Shaping a minibinder to the surface of an ABM domain

The surface covered by the binder is a composite of helices, strands and loops on an ABM domain-containing protein from Cutaneotrichosporon. It offers hydrophobic side chains, exposed backbone and several basic residues to a 92-residue helical minibinder. None of these binders has been made or tested, and all structures and binding effects are predictions.

Target sequence: MSFYVIASMRAVSAQAADELAVLFTACREHAEKHEPGTLQYQPVRDMQDPLKFKVFEQYAGPEAVAAHTKTDVYRALGRAGKTLFEGGSKGITIERFQAVDAKGKL

Starting binder sequence: SLSPEARELLGIYIQDFLQRFWIAHGDDEDETTLDTFAAAFADFKRKARQKAEEARARHGSSEQLELNLEAISALESMPAEDLLEVFKEQLR

Co-folded model of the target and the binder:
């Protein structure tokens, strides 16, 4: 059963946002080419506040998350975020969702 | 024994915690002790339980909420030592 994730964070500065954009792009490209269980990985930037980022994610199951978090690109993003994200690790919000089912099964 | 749906949710909770712990502590061996890991895990479980119980109090129960509570109960039964080994394996 697939599920969805929205990660939210904010860069400390415009320079940090530019560096993060490179790292986010690397994660997206790796997911597209090498992570069959990561069904979606789309970093996005707020249209009015360029320091505000979200990542829209979809995983085939918990094993896909384990595979995603083992990647060098994911770990590089996490390490950089300690100084590039406002609030470091504590500034990251992660929310998890399941698809809406019109029959109300969930 | 867990239902298949609750077992899937348990896996999701486990990966949620492991990801949050890695984000907070990375692979820093000085910060990856059983004591630090167990304290973080206890806090995670408490918050997960609290969020689910607040949802039930505010909105009543649902099939989805009961599955989450079943998974949370299973999570609460997991020894921190076992989960730390899973974390270490995933770092490899």
């Amino acid at each position: 059963m697939s599920f969805y994730v929205i990660a939210s964070m904010r860069a400390v500065s415009a320079q940090a946002a530019d560096e993060l954009a490179v790292l986010f792009t690397a994660c997206r490209e790796h997911a597209e080419k090498h992570e069959p269980g990561t069904l979606q990985y789309q970093p996005v930037r707020d249209m009015q506040d360029p320091l505000k980022f979200k990542v829209f994610e979809q995983y085939a199951g918990p094993e896909a998350v384990a595979a995603h978090t083992k990647t060098d690109v994911y770990r590089a993003l996490g390490r950089a975020g300690k100084t590039l994200f406002e609030g470091g690790s504590k500034g990251i919000t992660i929310e998890r969702f399941q698809a809406v089912d019109a029959k109300g099964k969930l | 024994s867990l239902s298949p749906e609750a077992r899937e949710l348990l896996g999701i909770y486990i990966q949620d915690f492991l990801q949050r712990f890695w984000i907070a502590h990375g692979d820093d061996e000085d910060e990856t002790t059983l004591d630090t890991f167990a304290a973080a895990f206890a806090d995670f479980k408490r918050k997960a339980r609290q969020k689910a119980e607040e949802a039930r109090a505010r909105h009543g129960s649902s099939e989805q909420l009961e599955l989450n509570l079943e998974a949370i109960s299973a999570l609460e039964s997991m020894p921190a030592e076992d989960l730390l080994e899973v974390f270490k394996e995933q770092l490899r």

The binder's first helix supplies most of the initial contacts, running from the target's F3 and P62, past R96, to Y74 and S89. The following loop and the third and fourth helices add the rest. Each round modifies the best design so far, which is replaced only when a variant improves on it.

In the first round, Q to E at position 64, compared with the starting design, is predicted to preserve affinity. This residue in the binder's third helix hydrogen bonds to the target's Q98 and rests against L106. Glutamate keeps the bond and loses the L106 contact, apparently at little cost. The substitution is not retained.

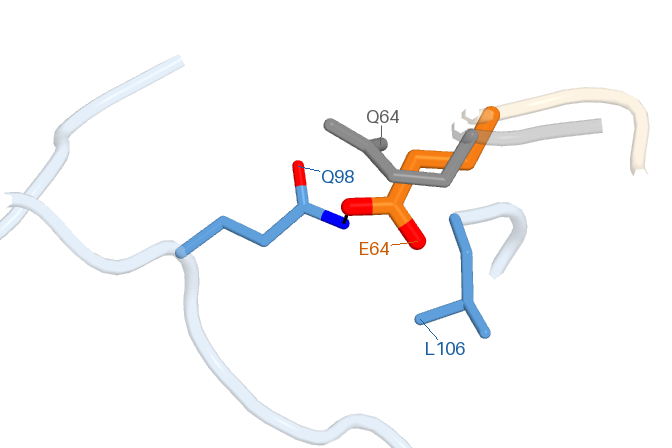
Q to E at binder position 64 near the target's Q98 and L106, with the old side chain gray, the new one orange and target residues blue. Here and below, any dashes link polar atoms that lie close in one sampled model; the text counts only contacts that most of the models share.

Predicted binding by the variant with E to K at position 8 and E to Y at position 63 trails that of the starting design. The binder's E8 lies against the target's P62. Lysine keeps that contact, reaches M1 and hydrogen bonds to the backbone of M1 and A60. Tyrosine finds no stable partner, where glutamate had grazed the target's K105. Elsewhere, the binder's I23 and Q64 lose touch with the target's I92 and L106, respectively. These losses may outweigh the new bonds, though neither substitution can be blamed alone.

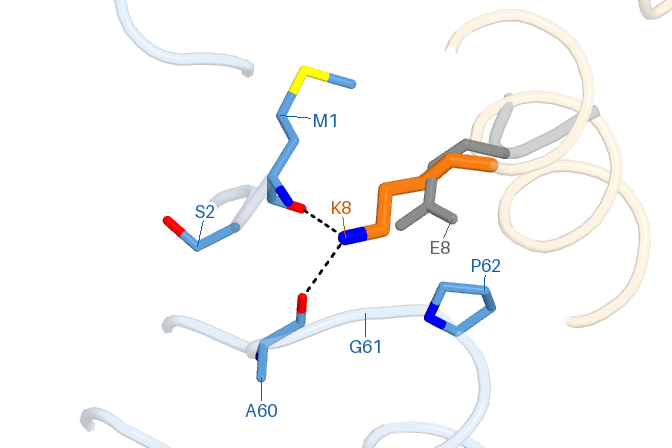
E to K at binder position 8, with the target's M1, A60, G61 and P62.

As for D to K at position 16 with D to N at position 27, the binder ends up binding far worse in the model. Its D16 forms a salt bridge with the target's R96, and its D27, in the loop, forms one with R79. The variant cannot be placed reliably. Reversing one charge and neutralizing the other probably removes attraction at two separate sites.

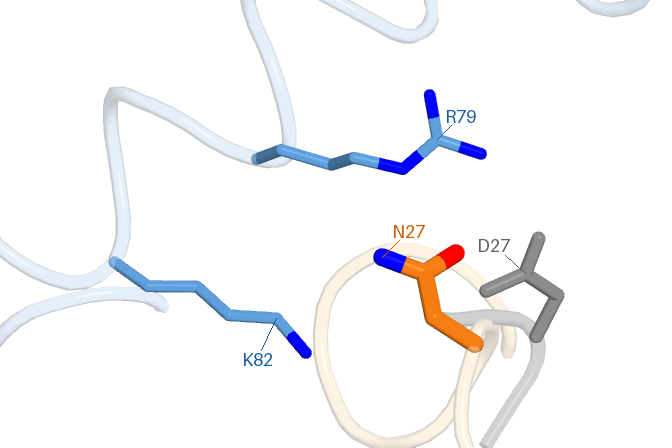
D to N at binder position 27, overlaid on the earlier design's pose, with the target's R79 and K82.

W to R at position 22, compared with the starting design, is predicted to reduce affinity sharply. The tryptophan, late in the first helix, lies against the target's Y74, R75 and G78. With arginine, no dependable arrangement emerges. A positive charge close to the target's R75 and R79 is a plausible cause.

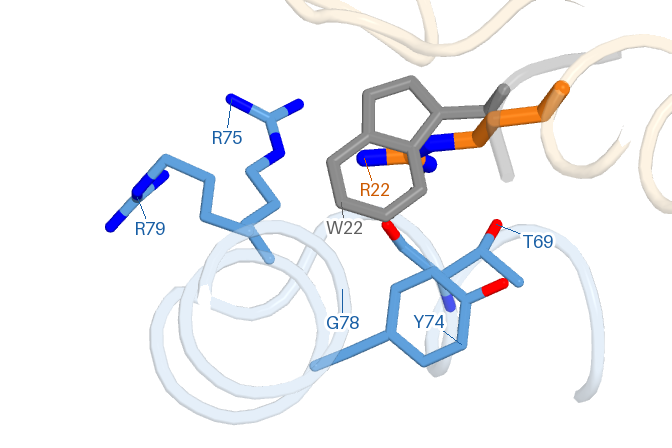
W to R at binder position 22, with the target's Y74, R75, G78 and R79.

Computed binding by the variant with E to I at position 8 falls short of that of the starting design. The glutamate touches the target's P62, whereas the isoleucine variant has no trustworthy placement, so contacts cannot explain the result. Hydrophobicity alone seems insufficient here.

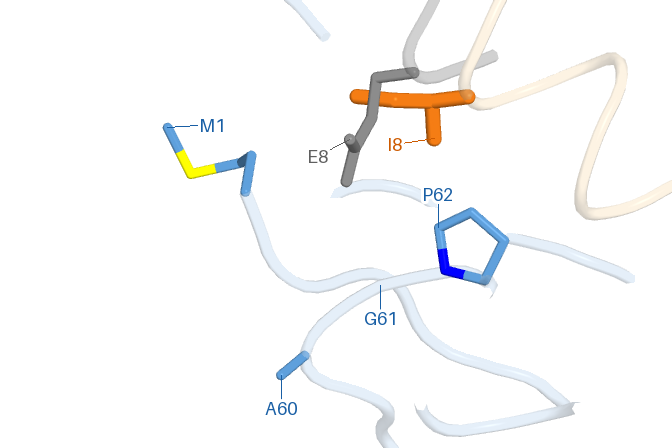
E to I at binder position 8, with the target's M1, A60, G61 and P62.

With I to T at position 12 and D to E at positions 16 and 27, the binder is expected to bind worse. Its I12 spans the target's F3 and P62, while threonine reaches only F3. Both glutamates keep their salt bridges, and the one at 27 also leans against the target's R79 and K82. The binder's R20 moves clear of the like charge on the target's R96. Since the charge pairs survive, reduced hydrophobic contact at 12 is a reasonable suspect, although the substitutions are not separated.

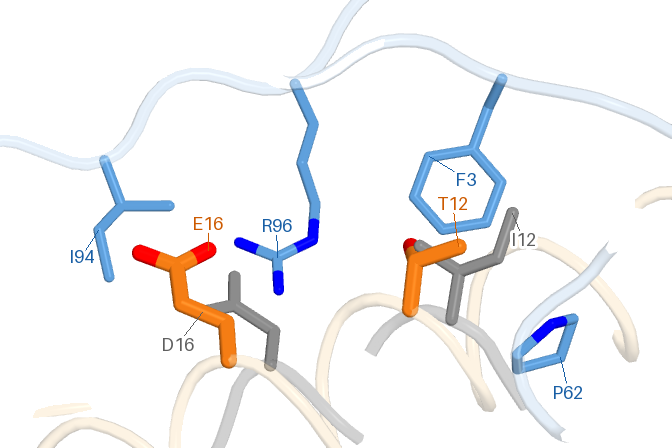
I to T at binder position 12 and D to E at position 16, with the target's F3, P62 and R96.

I to S at position 12, compared with the starting design, is predicted to weaken binding. Serine gives up the target's F3 and P62 for a hydrogen bond to R96. The binder's R20 again moves away from that arginine, but its E8 loses the target's P62 and its D27 loses the bridge to R79. A small polar residue appears to be a poor replacement for the hydrophobic bulk that helps seat this helix.

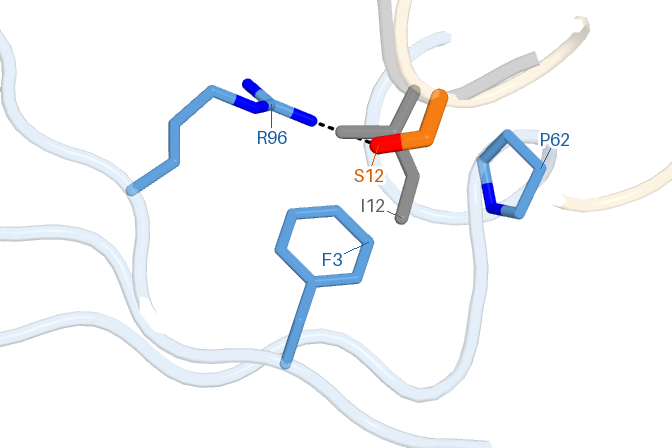
I to S at binder position 12, with the target's F3, P62 and R96.

Predicted binding by the variant with E to T at position 8, Q to R at position 15 and I to A at position 23 lags far behind that of the starting design. Originally, the binder's E8 meets the target's P62, its Q15 lies across P62, V65 and A66, and its I23 touches S89 and I92, with a backbone hydrogen bond to S89. The variant's position is uncertain. Shortening two side chains while adding a long, charged one could disturb the fit along the helix, but their shares are unknown.

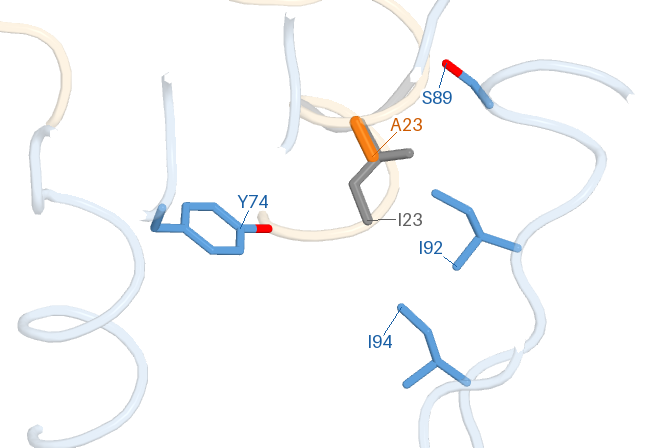
I to A at binder position 23, overlaid on the earlier design's pose, with the target's Y74, S89, I92 and I94.

As for D to R at position 27 with E to Q at position 63, the modelled binder ends up binding worse. No reliable complex emerges. The binder's E63 only brushes the target's K105, whereas its D27 pairs with R79. Turning that pair into neighboring positive charges is the likelier source of the loss.

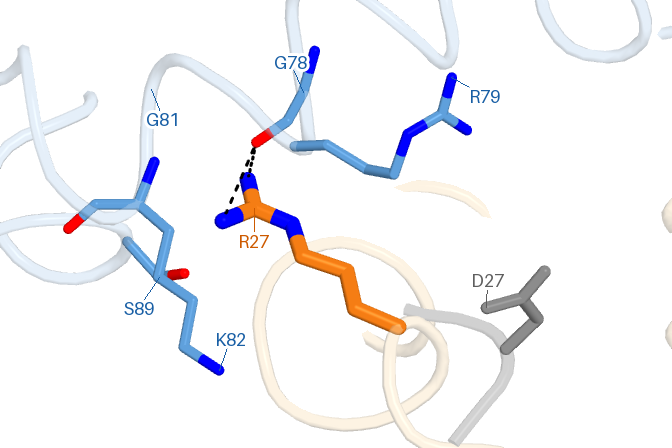
D to R at binder position 27, with the target's R79, K82 and S89.

E to F at position 8 with A to E at position 24, compared with the starting design, is predicted to enhance affinity. Where glutamate touched only the target's P62, phenylalanine nestles among M1, F3, G61 and P62. Position 24 stays marginal, with alanine skimming the target's K82 and S89 and glutamate only S89. A broad, flat ring may fill the patch in a way that branched isoleucine does not, although phenylalanine is not tried alone. Both substitutions are carried forward.

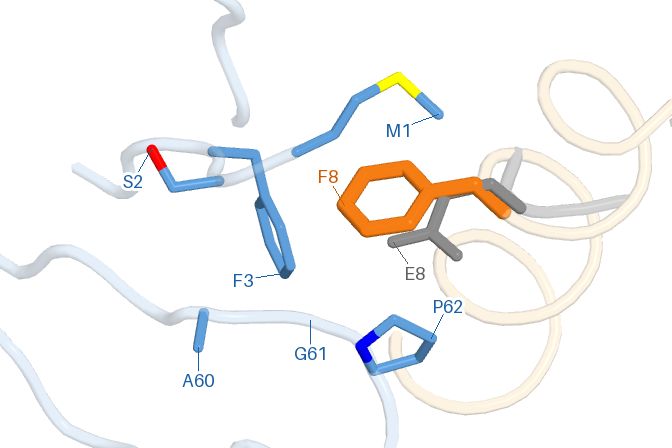
E to F at binder position 8, with the target's M1, F3, G61 and P62.

Computed binding by the variant with W to Q at position 22 surpasses that of the best design so far. Glutamine trades the tryptophan's contacts with the target's Y74, R75 and G78 for a hydrogen bond to the T69 backbone. The target's R75 loses its backbone bond to the binder's Q90 but now lies against the binder's D27, forming a salt bridge and a backbone hydrogen bond. Removing the bulky ring may let this pair meet, and glutamine, unlike arginine, adds no positive charge. The substitution is kept.

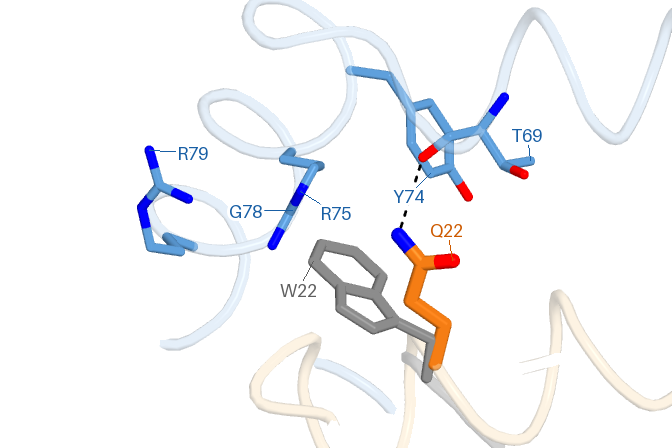
W to Q at binder position 22, with the target's T69, Y74, R75 and G78.

With E to L at position 5, F to M at position 8 and I to M at position 12, the binder is expected to bind far worse than the best design so far. Leucine reaches the target's M1 from a previously unengaged position, and methionine at 12 touches F3, as isoleucine does. Methionine at 8 keeps the target's M1 and P62 but loses F3 and G61. This fits a preference for the aromatic ring, though the other substitutions may contribute.

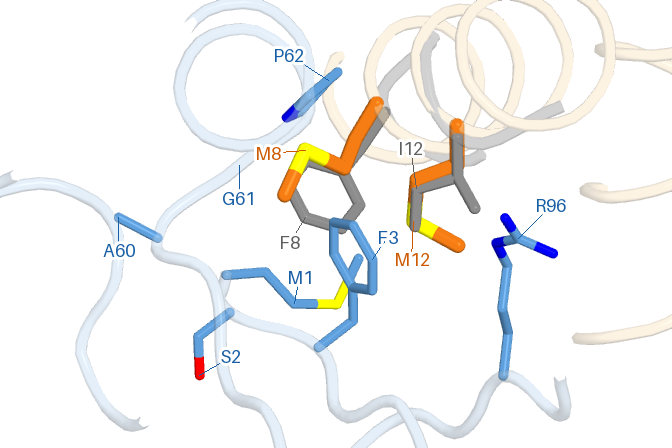
F to M at binder position 8 and I to M at position 12, with the target's M1, F3, G61 and P62.

E to R at position 5, compared with the best design so far, is predicted to leave affinity about the same. Neither side chain steadily engages the target, which probably explains the tolerance of a charge reversal. The binder's Q64 exchanges its bond to the target's Q98 for contact with L106. The variant is set aside.

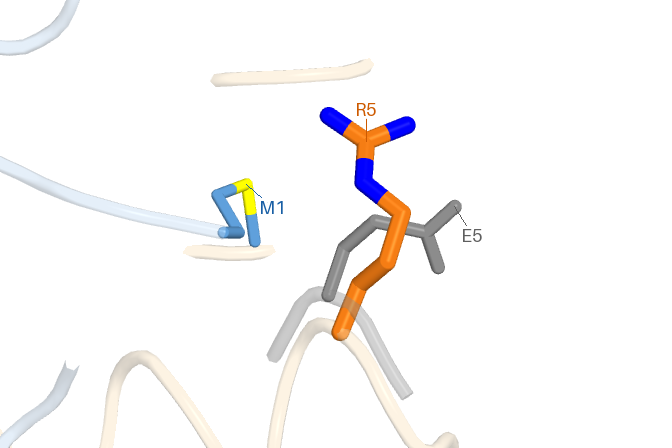
E to R at binder position 5, with the target's M1.

Predicted binding by the variant with E to L at position 5, D to S at position 16 and L to F at position 91 falls far below that of the best design so far. The binder's E5 has no steady partner, its D16 pairs with the target's R96, and its L91, in the fourth helix, makes a backbone hydrogen bond to R75. The variant has no well-defined placement. Serine cannot form the salt bridge, a likely cost, but the other two substitutions cannot be cleared.

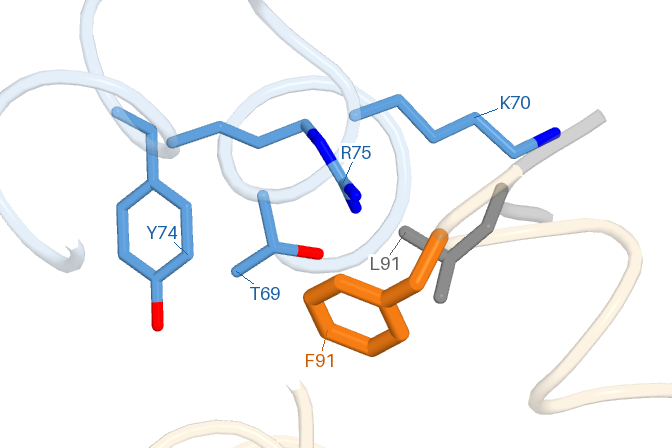
L to F at binder position 91, with the target's T69, K70, Y74 and R75.

As for E to R at position 5, I to L at position 23 and Q to L at position 64, the binder ends up binding better in the model than the best design so far. Arginine remains unengaged. Leucine at 23 keeps the backbone bond to the target's S89, while its side chain shifts from S89 to I92. Leucine at 64 rests against the target's Q98 instead of hydrogen bonding to it, and bonds backbone to backbone with L106. The binder's R20 switches its hydrogen bonding from the backbone of the target's I94 to that of S89 and I92, and the binder's E24 meets the target's K90. Since arginine alone changed little, the gain probably involves one or both leucines. All three are carried forward.

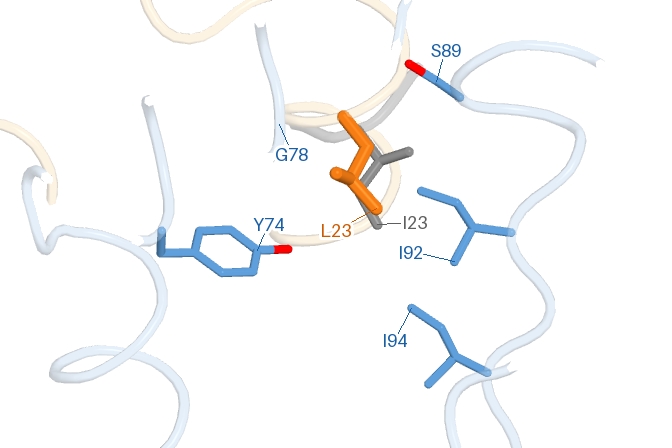
I to L at binder position 23, with the target's Y74, S89, I92 and I94.

R to A at position 46, compared with the best design so far, is predicted to preserve affinity. This position in the second helix makes no lasting target contact with either residue, so indifference is unsurprising. The substitution is not adopted.

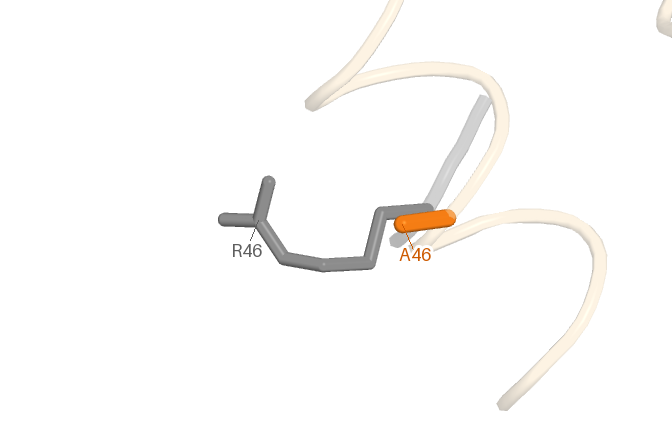
R to A at binder position 46, with no target residue close enough to be drawn.

The best design overall differs from the start by R5, F8, Q22, L23, E24 and L64. Its interface is modelled with confidence, and it is predicted to bind far better than the starting design.

Final binder sequence: SLSPRARFLLGIYIQDFLQRFQLEHGDDEDETTLDTFAAAFADFKRKARQKAEEARARHGSSELLELNLEAISALESMPAEDLLEVFKEQLR

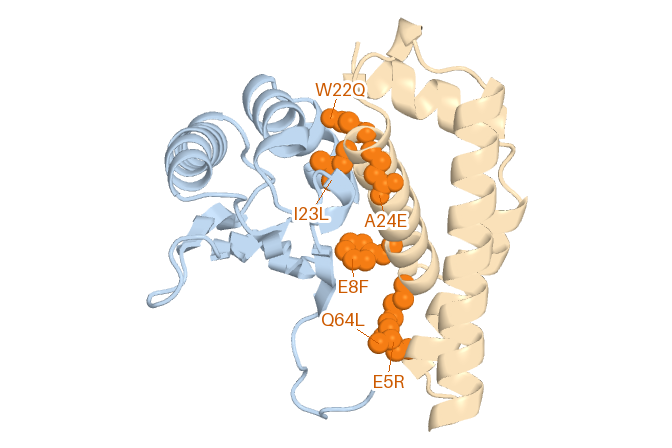
The whole final complex, with the target pale blue, the binder pale orange and the side chains that differ from the start as orange spheres.

The predictions favor a binder whose first helix carries the interface. They point to an aromatic ring at position 8 for the target's M1, F3, G61 and P62, and isoleucine at 12 against F3. Glutamines at binder positions 15 and 19 remain in place, the former over the target's P62, V65 and A66 and the latter hydrogen bonded to Y74. Acidic residues at 16 and 27 suit the target's R96 and its R75 and R79, respectively. Neutral, polar glutamine is preferred at 22, by the target's T69 backbone. Leucines at 23 and 64, against the target's I92 and Q98, are supported only as part of a combination, which also brings the binder's R20 to the backbone of the target's S89 and I92.

The predictions weigh against a small polar residue at binder position 12, isoleucine at 8 and arginine at 22. On evidence from combined substitutions, they also discourage removing or reversing the negative charge at 16 or 27.